A phenylalanine on a helix sits in the middle of this site on the Rho-binding antiterminator from Serratia proteamaculans, with acidic side chains nearby and a largely nonpolar stretch of loop alongside. The binder is a nanobody, numbered sequentially rather than by an antibody scheme. All structures and binding effects here are computed, not measured.

Target: MNRYQPINCDLHDFLEIACLYGYRLDVELVNGQRFQATALTIQTLANEGEFIYFDNQQVCRLDHLSAITPKERDALFGRIALTE

Starting nanobody: QVQLQESGGGLVQTGGSLRLSCKASGRTSNVVLTAWSRQAPGKQREFVASIAKRSPLTYYSGSVKGRFTVSRDNAKETVYLQMNDLKPEDSAVYYCAAIALDRSGGRVTPIEYWGRGTQVTVSS

Co-folded model of the target and the binder:
Amino acid sequence: MNRYQPINCDLHDFLEIACLYGYRLDVELVNGQRFQATALTIQTLANEGEFIYFDNQQVCRLDHLSAITPKERDALFGRIALTE
Amino acid sequence: QVQLQESGGGLVQTGGSLRLSCKASGRTSNVVLTAWSRQAPGKQREFVASIAKRSPLTYYSGSVKGRFTVSRDNAKETVYLQMNDLKPEDSAVYYCAAIALDRSGGRVTPIEYWGRGTQVTVSS
Repeated sequence: MNRYQPINCDLHDFLEIACLYGYRLDVELVNGQRFQATALTIQTLANEGEFIYFDNQQVCRLDHLSAITPKERDALFGRIALTE
Repeated sequence: QVQLQESGGGLVQTGGSLRLSCKASGRTSNVVLTAWSRQAPGKQREFVASIAKRSPLTYYSGSVKGRFTVSRDNAKETVYLQMNDLKPEDSAVYYCAAIALDRSGGRVTPIEYWGRGTQVTVSS
């Protein structure tokens, strides 16, 4: 089933903070891929779900994220697991 | 529109404990997380710990992990910092900050609210 499953609201808020402060994230995907990129924005696409956009041209549906970790020393939060 | 008041600071011996409180008032429904920071004389402010408003997520700097515990009481709109095994290098003014997301005007804007700070002094 490829239907979007909304993520927890509190976890959504952490992704919003990452975008607004422009955090560089270590991104882990549920399919096992990892990359580092700066979070830019989150957009809702009608009938498709919510997507986060990164500065490396990656676009990820939020329910495909396994974890994010800000890389800044002074970041306000550490690793956030979205699938645990 | 959020006011923060720290309390609980004071003088304590090395190895001792203190519990700081950060009481929030005003429009706290938009707050996403609360963070503790500290600043010693002549030094830059540094992050200490944070806690999410609506989940058990917490985060600690390496210098305090294992010794400090952040917690919250949402009914009292209060965040706590339990500081155990205190050391002279923990001496500082401790500040709490609340990070809120303002969604008015059709976009999301972060807003930081800061308290005035409370002094912690650890004697050797």

That phenylalanine is the target's F14. Each step is compared with the reference, the best design so far, and mutations carry forward only where I say so. Mutated residues always belong to the nanobody, and the residues they touch to the target.

Step 1 combines L33→K in CDR1 with P110→S in CDR3. L33 rests against F14 and L76, and P110 against L20 and Y21. Predicted affinity is far lower, and no reliable binding mode emerges. Burying a charge beside F14 is a plausible cause, though the serine may contribute.

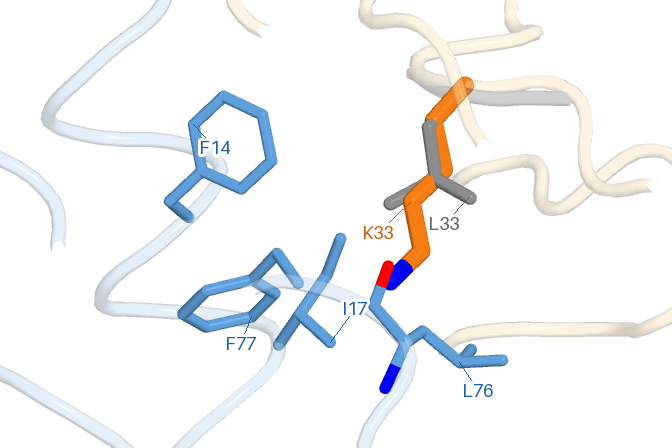
L33→K overlaid on the reference pose near F14 and L76, with the old side chain gray, the new one orange and target residues blue. In every panel, a dashed line is a polar contact in that particular model; the text counts only contacts that most of the models share.

Step 2 makes P110→D alone, replacing the ring that meets L20 and Y21. The variant is predicted to bind more weakly. Aspartate keeps both contacts and hydrogen-bonds to Y21, which probably fails to repay the cost of stripping water from a carboxylate.

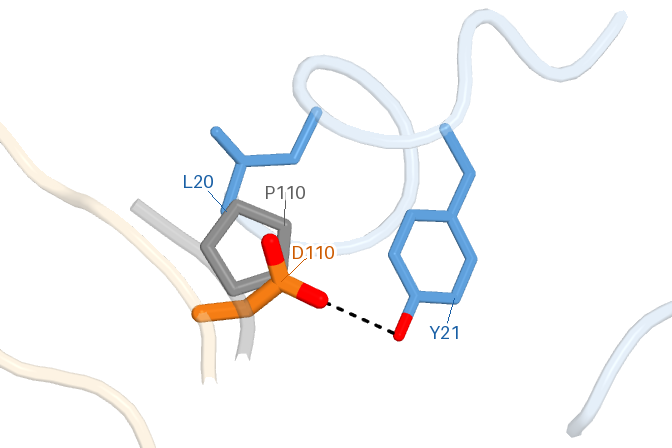
P110→D beside the target's L20 and Y21.

Step 3 tries R54→Y and L57→Y in CDR2. R54 touches D10 and forms a salt bridge with D13, while L57 lies on F14. Predicted affinity is essentially unchanged. Y57 adds F77, I80 and a hydrogen bond to the G78 backbone, but Y54 only grazes D10, so gain and loss may cancel.

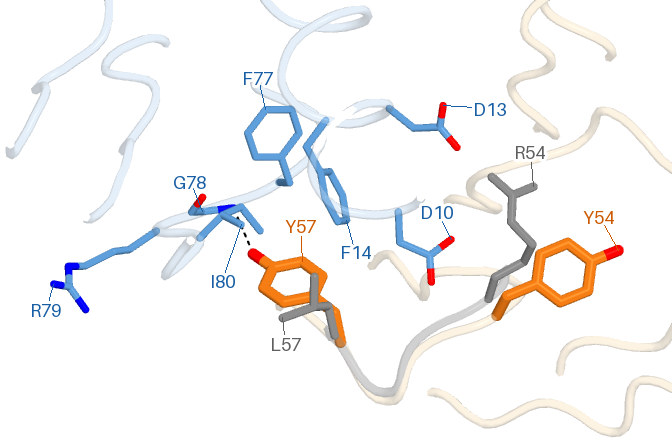
R54→Y and L57→Y with the target's D10, D13, F14 and F77 to I80.

Step 4 pairs Y59→I in CDR2, where tyrosine covers F77 and G78, with V108→Y in CDR3, where valine just reaches E16 and L20. The calculation rates this about even. I59 adds F14 and I80, and Y108 leans on E16, but losses elsewhere, including nanobody R103's salt bridge to D13, may offset them.

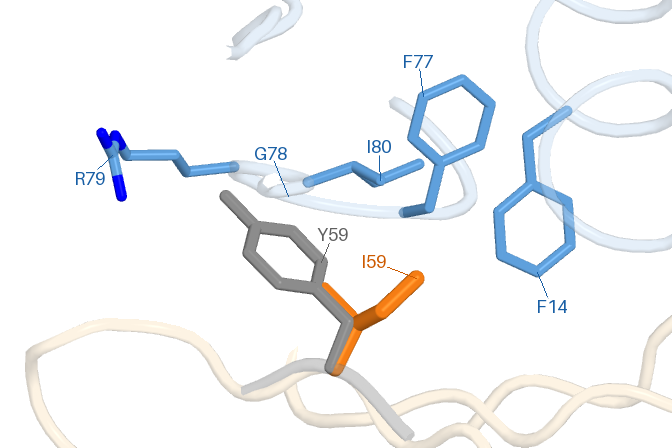
Y59→I near the target's F14 and F77 to I80, with the old binder overlaid on the new pose.

Step 5 is L101→K, at a CDR3 leucine lying against D13. It is strongly disfavored by the calculation. No dependable pose results, so contacts cannot explain why lysine fares badly beside an acid.

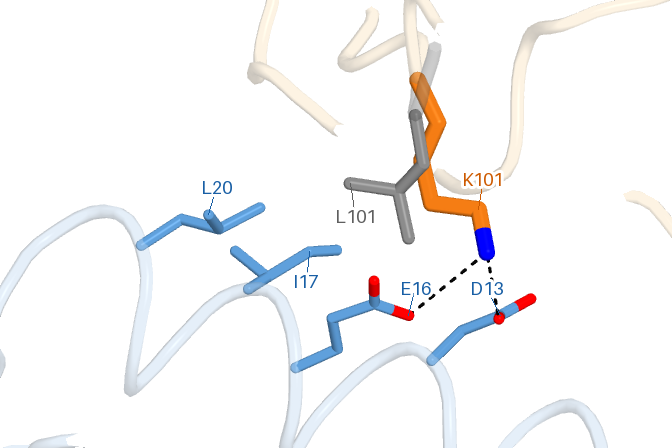
L101→K among the target's D13, E16, I17 and L20.

In step 6, A52→G removes a CDR2 methyl group that presses on F14. Predicted affinity is higher, and this becomes the reference. Glycine hardly contacts F14, while nanobody L57 now reaches I80. The extra room may let CDR2 settle more comfortably.

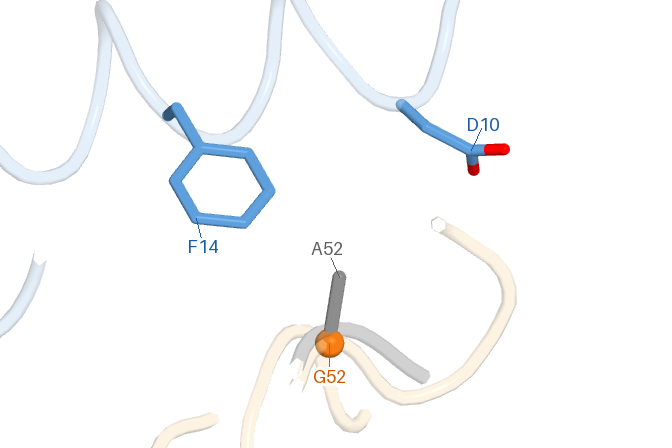
A52→G next to the target's D10 and F14.

Step 7 introduces A35→H in CDR1 and I99→F in CDR3. A35 skims L76, and I99 contacts I17 and L76. By the model, binding is much less likely. Both new rings meet L76 and F99 adds Y21, but nanobody E112 loses its hydrogen bond to Y21, which suggests crowding.

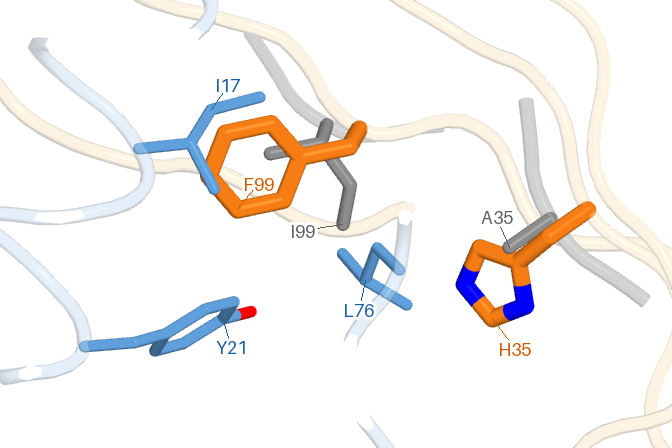
A35→H and I99→F around the target's I17, Y21 and L76.

Step 8 tests P110→W, where proline now rests on L20. This is computed to be very unfavorable. Tryptophan touches both L20 and Y21, so the contacts offer no explanation; perhaps proline's rigidity helps shape CDR3.

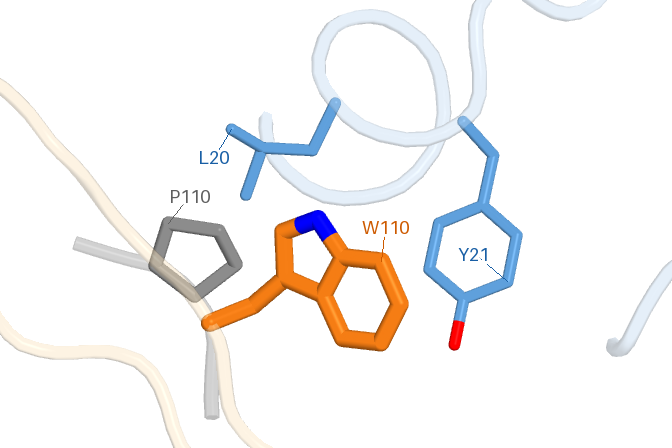
P110→W against the target's L20 and Y21.

Step 9 makes S50→G and S55→T in CDR2. S50 hydrogen-bonds to the L76 backbone, and S55 brushes D10 and F14. Predicted affinity is lower. T55 gains hydrogen bonds to D10, but G50 makes no lasting contact, and nanobody L57 and Y59 lose I80 and G78, respectively. Those losses may outweigh the gains.

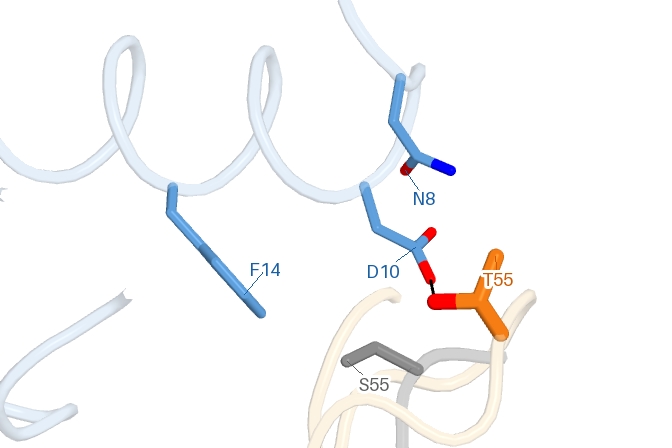
S55→T near the target's N8, D10 and F14.

Step 10 combines L33→Q, at the leucine touching F14 and L76, with S50→Y, at the serine bonded to L76's backbone. The pair is predicted to bind far more weakly, with no convincing pose. A polar amide in a greasy spot or an oversized ring could each be responsible.

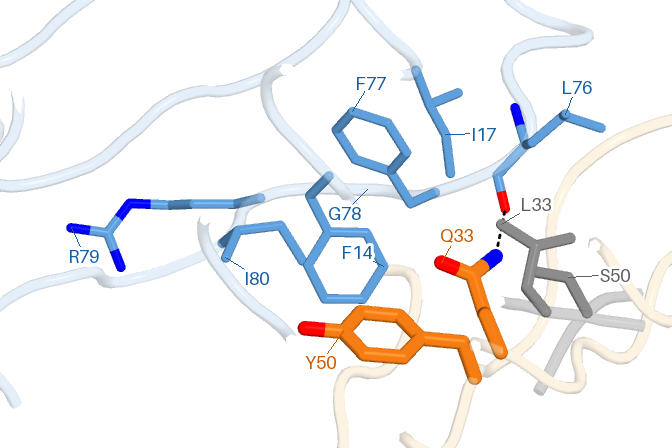
L33→Q and S50→Y with the target's F14, I17 and L76 to I80.

Step 11 brings G52→S, at the edge of F14, and E112→F, at the CDR3 glutamate hydrogen-bonded to Y21. The calculation heavily disfavors it, and the nanobody's placement is uncertain. Refilling the space at 52 or removing that bond might be the cause.

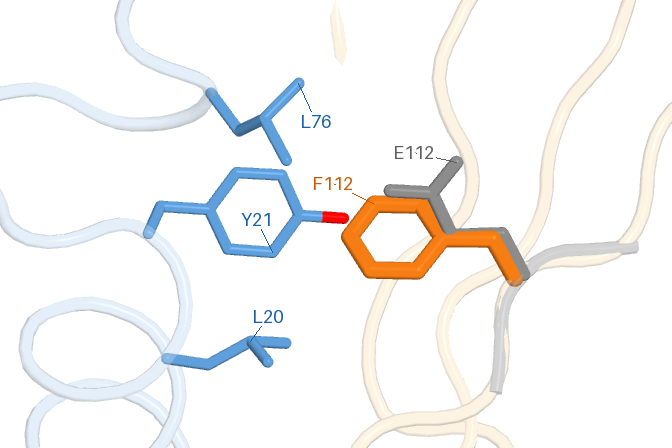
E112→F overlaid on the reference pose near the target's L20, Y21 and L76.

Step 12 makes L33→D and R103→K. The leucine sits on F14 and L76, and the CDR3 arginine pairs with D13 and E16. Predicted affinity falls sharply, leaving no trustworthy pose. This fits a need for nonpolar character at 33, although the aspartate's effect is not isolated.

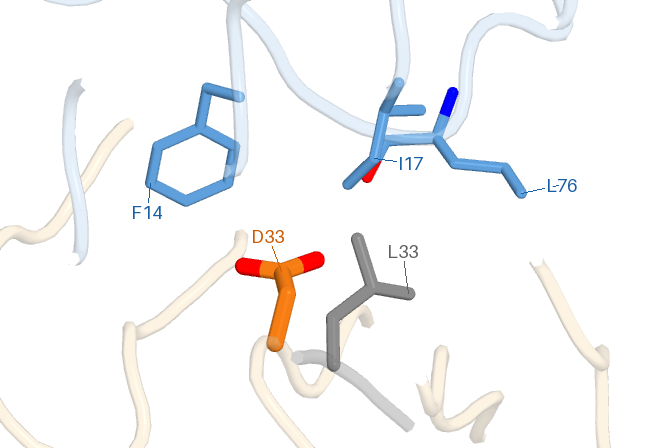
L33→D beside the target's F14, I17 and L76.

Step 13 tries R54→M and Y59→M. In this reference R54 forms a salt bridge with D10, and Y59 covers F77 and G78. The variant is predicted to bind more tightly and becomes the reference. M54 contacts C9 and D10, bonding to D10 through its backbone, while M59 spans F14, F77, G78 and I80. A flexible nonpolar chain plausibly suits that patch, but isoleucine reached the same residues, and neither mutation can claim sole credit.

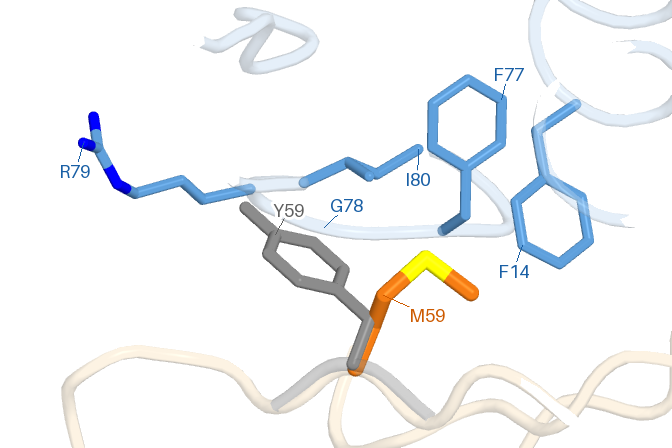
Y59→M near the target's F14 and F77 to I80, with the old binder overlaid on the new pose.

Step 14 shifts a CDR2 proline along with P56→G and L57→P. P56 grazes D10, while L57 now touches N8, D10, L11 and F14, with a backbone hydrogen bond to D10. The calculation favors the pair, and both join the reference. P57 lies on D10, L11 and F14, G56 stays peripheral, and nanobody S55 gains a hydrogen bond to D10. The turn may now fit better around that aspartate.

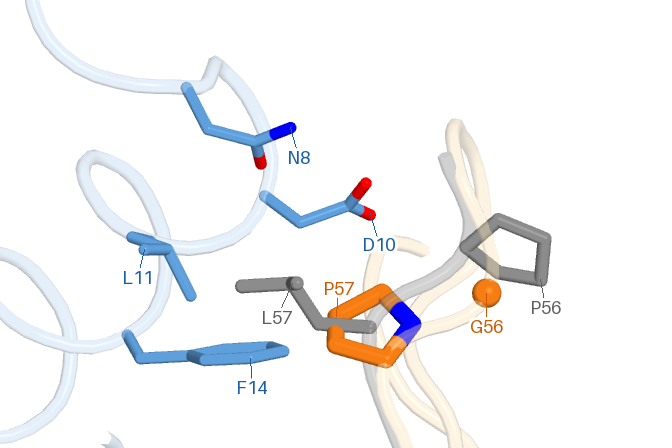
P56→G and L57→P by the target's N8, D10, L11 and F14.

Step 15 applies P57→S and M59→Y. Both old residues touch F14, with P57 also on D10 and L11, and M59 on F77, G78 and I80. Predicted affinity is much lower. S57 has no stable contact and Y59 keeps only F14 and I80, so thinner nonpolar packing is the likely reason.

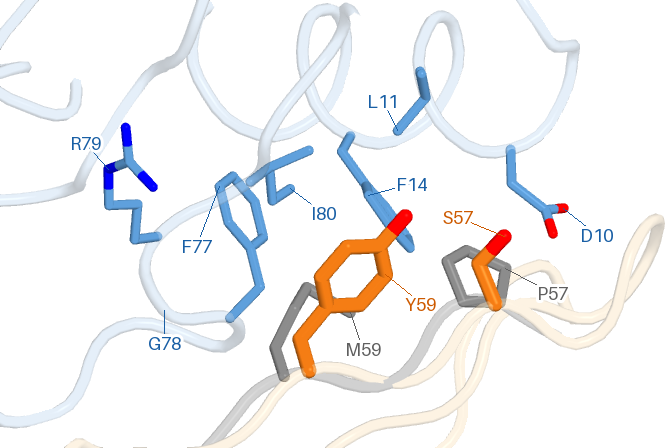
P57→S and M59→Y with the target's D10, L11, F14 and F77 to I80.

Step 16 couples G56→Y, at a residue scarcely touching D10, with R103→L, at the arginine bridging D13 and E16. The model makes binding far less likely. Y56 merely skims L11, A81 and E84, L103 disengages, and nanobody K53 and M54 lose their backbone bonds to D10. Losing hold of either acidic spot could account for it.

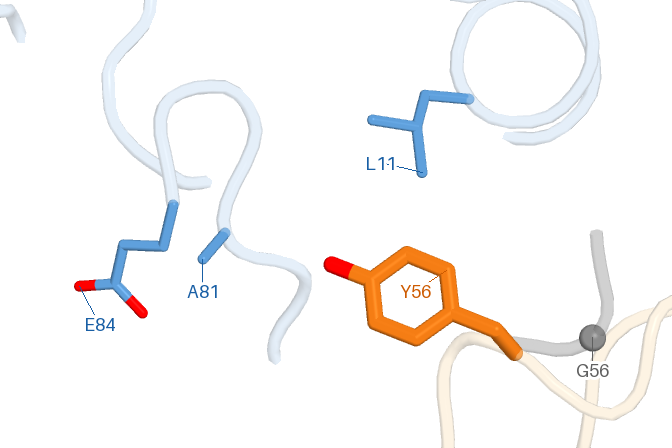
G56→Y near the target's L11, A81 and E84.

Step 17 replaces two prolines, P57→T over D10, L11 and F14, and P110→Y over L20 and Y21. The result is computed to be unfavorable. T57 hydrogen-bonds to D10 but gives up L11, nanobody S55 loses a bond to D10, and Y110 keeps proline's partners. Added loop flexibility may be part of the cost.

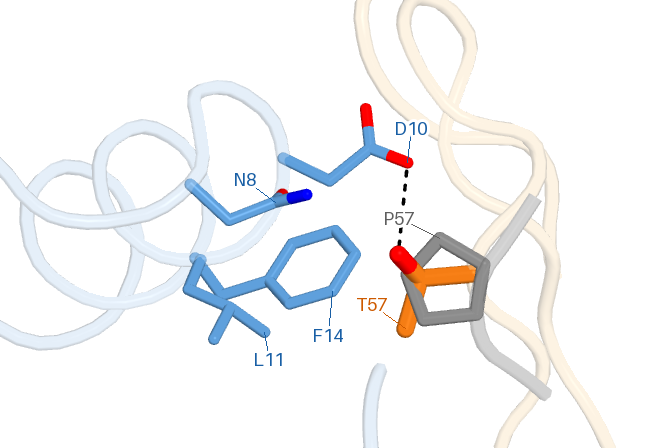
P57→T beside the target's N8, D10, L11 and F14.

In step 18, L101→K changes the leucine on D13, and V108→M the valine now resting on E16 and L20. Much weaker binding is predicted. M108 keeps the same partners, while K101 forms salt bridges with D13 and E16 and nanobody R103 loses both. The lysine seems to compete with the arginine, which could also explain step 5.

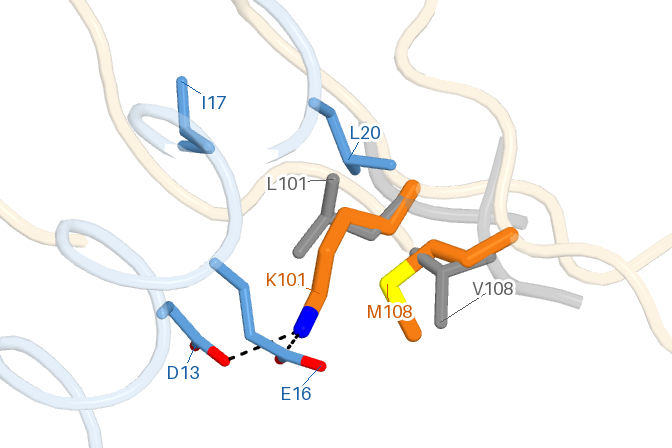
L101→K and V108→M along the target's D13, E16, I17 and L20.

Step 19 makes L33→M and M59→Y. L33 contacts F14, L76 and F77, and M59 spans F14, F77, G78 and I80. Predicted affinity drops steeply. Despite picking up I17 and R79, respectively, both new residues lose F77, and nanobody P57 comes off L11 and F14. Tyrosine may fit the remodelled CDR2 poorly, consistent with step 15, though neither step isolates it.

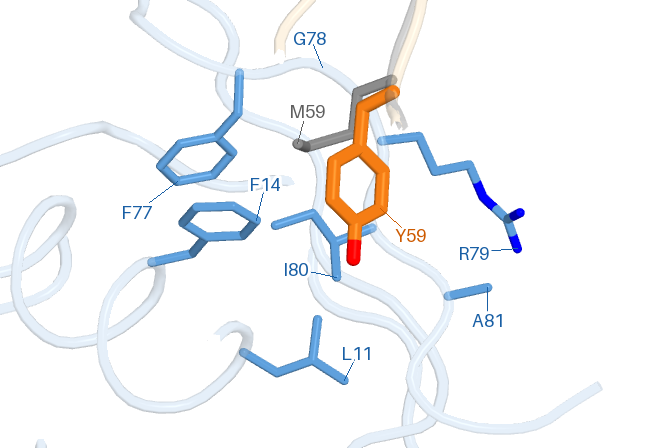
M59→Y among the target's L11, F14 and F77 to A81.

The best design is the one from step 14, carrying A52→G, R54→M, P56→G, L57→P and Y59→M, all in CDR2. It is predicted to bind far more tightly than the start, with a confidently modelled interface.

Final nanobody: QVQLQESGGGLVQTGGSLRLSCKASGRTSNVVLTAWSRQAPGKQREFVASIGKMSGPTMYSGSVKGRFTVSRDNAKETVYLQMNDLKPEDSAVYYCAAIALDRSGGRVTPIEYWGRGTQVTVSS

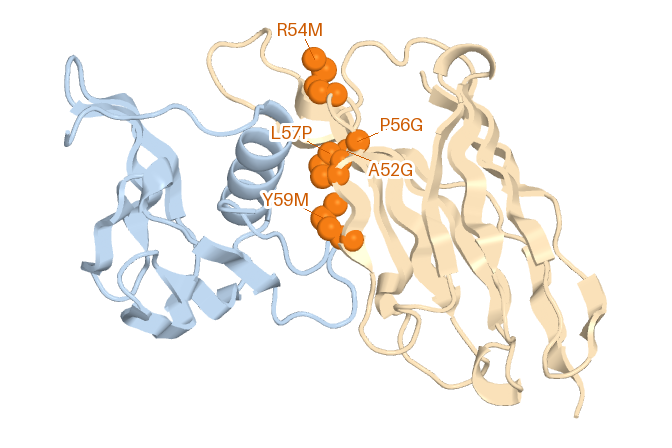
The final complex, with the target pale blue, the nanobody pale orange and side chains that differ from the start as orange spheres.

For this target, the predictions favor modestly sized nonpolar side chains around its F14, L76 and F77. The nanobody supplies L33, P57, M59 and I99, backed by framework F47 and W114, with glycine leaving room at 52. The target's acids take polar partners: D10 bonds to nanobody S55 and the CDR2 backbone, while D13 and E16 share nanobody R103, with leucine beside it at 101. Against the target's L20 and Y21, the favored design keeps proline at 110 and a hydrogen-bonding glutamate at 112.

The calculations argue against lysine at 101 and against replacing P110. Less directly, since the evidence comes from paired mutations, they disfavor polar residues at 33 and 57, rings at 35 and 99, losing R103, and tyrosine at 59 once CDR2 is remodelled. Be wary of any new hydrogen bond or salt bridge that displaces an existing one.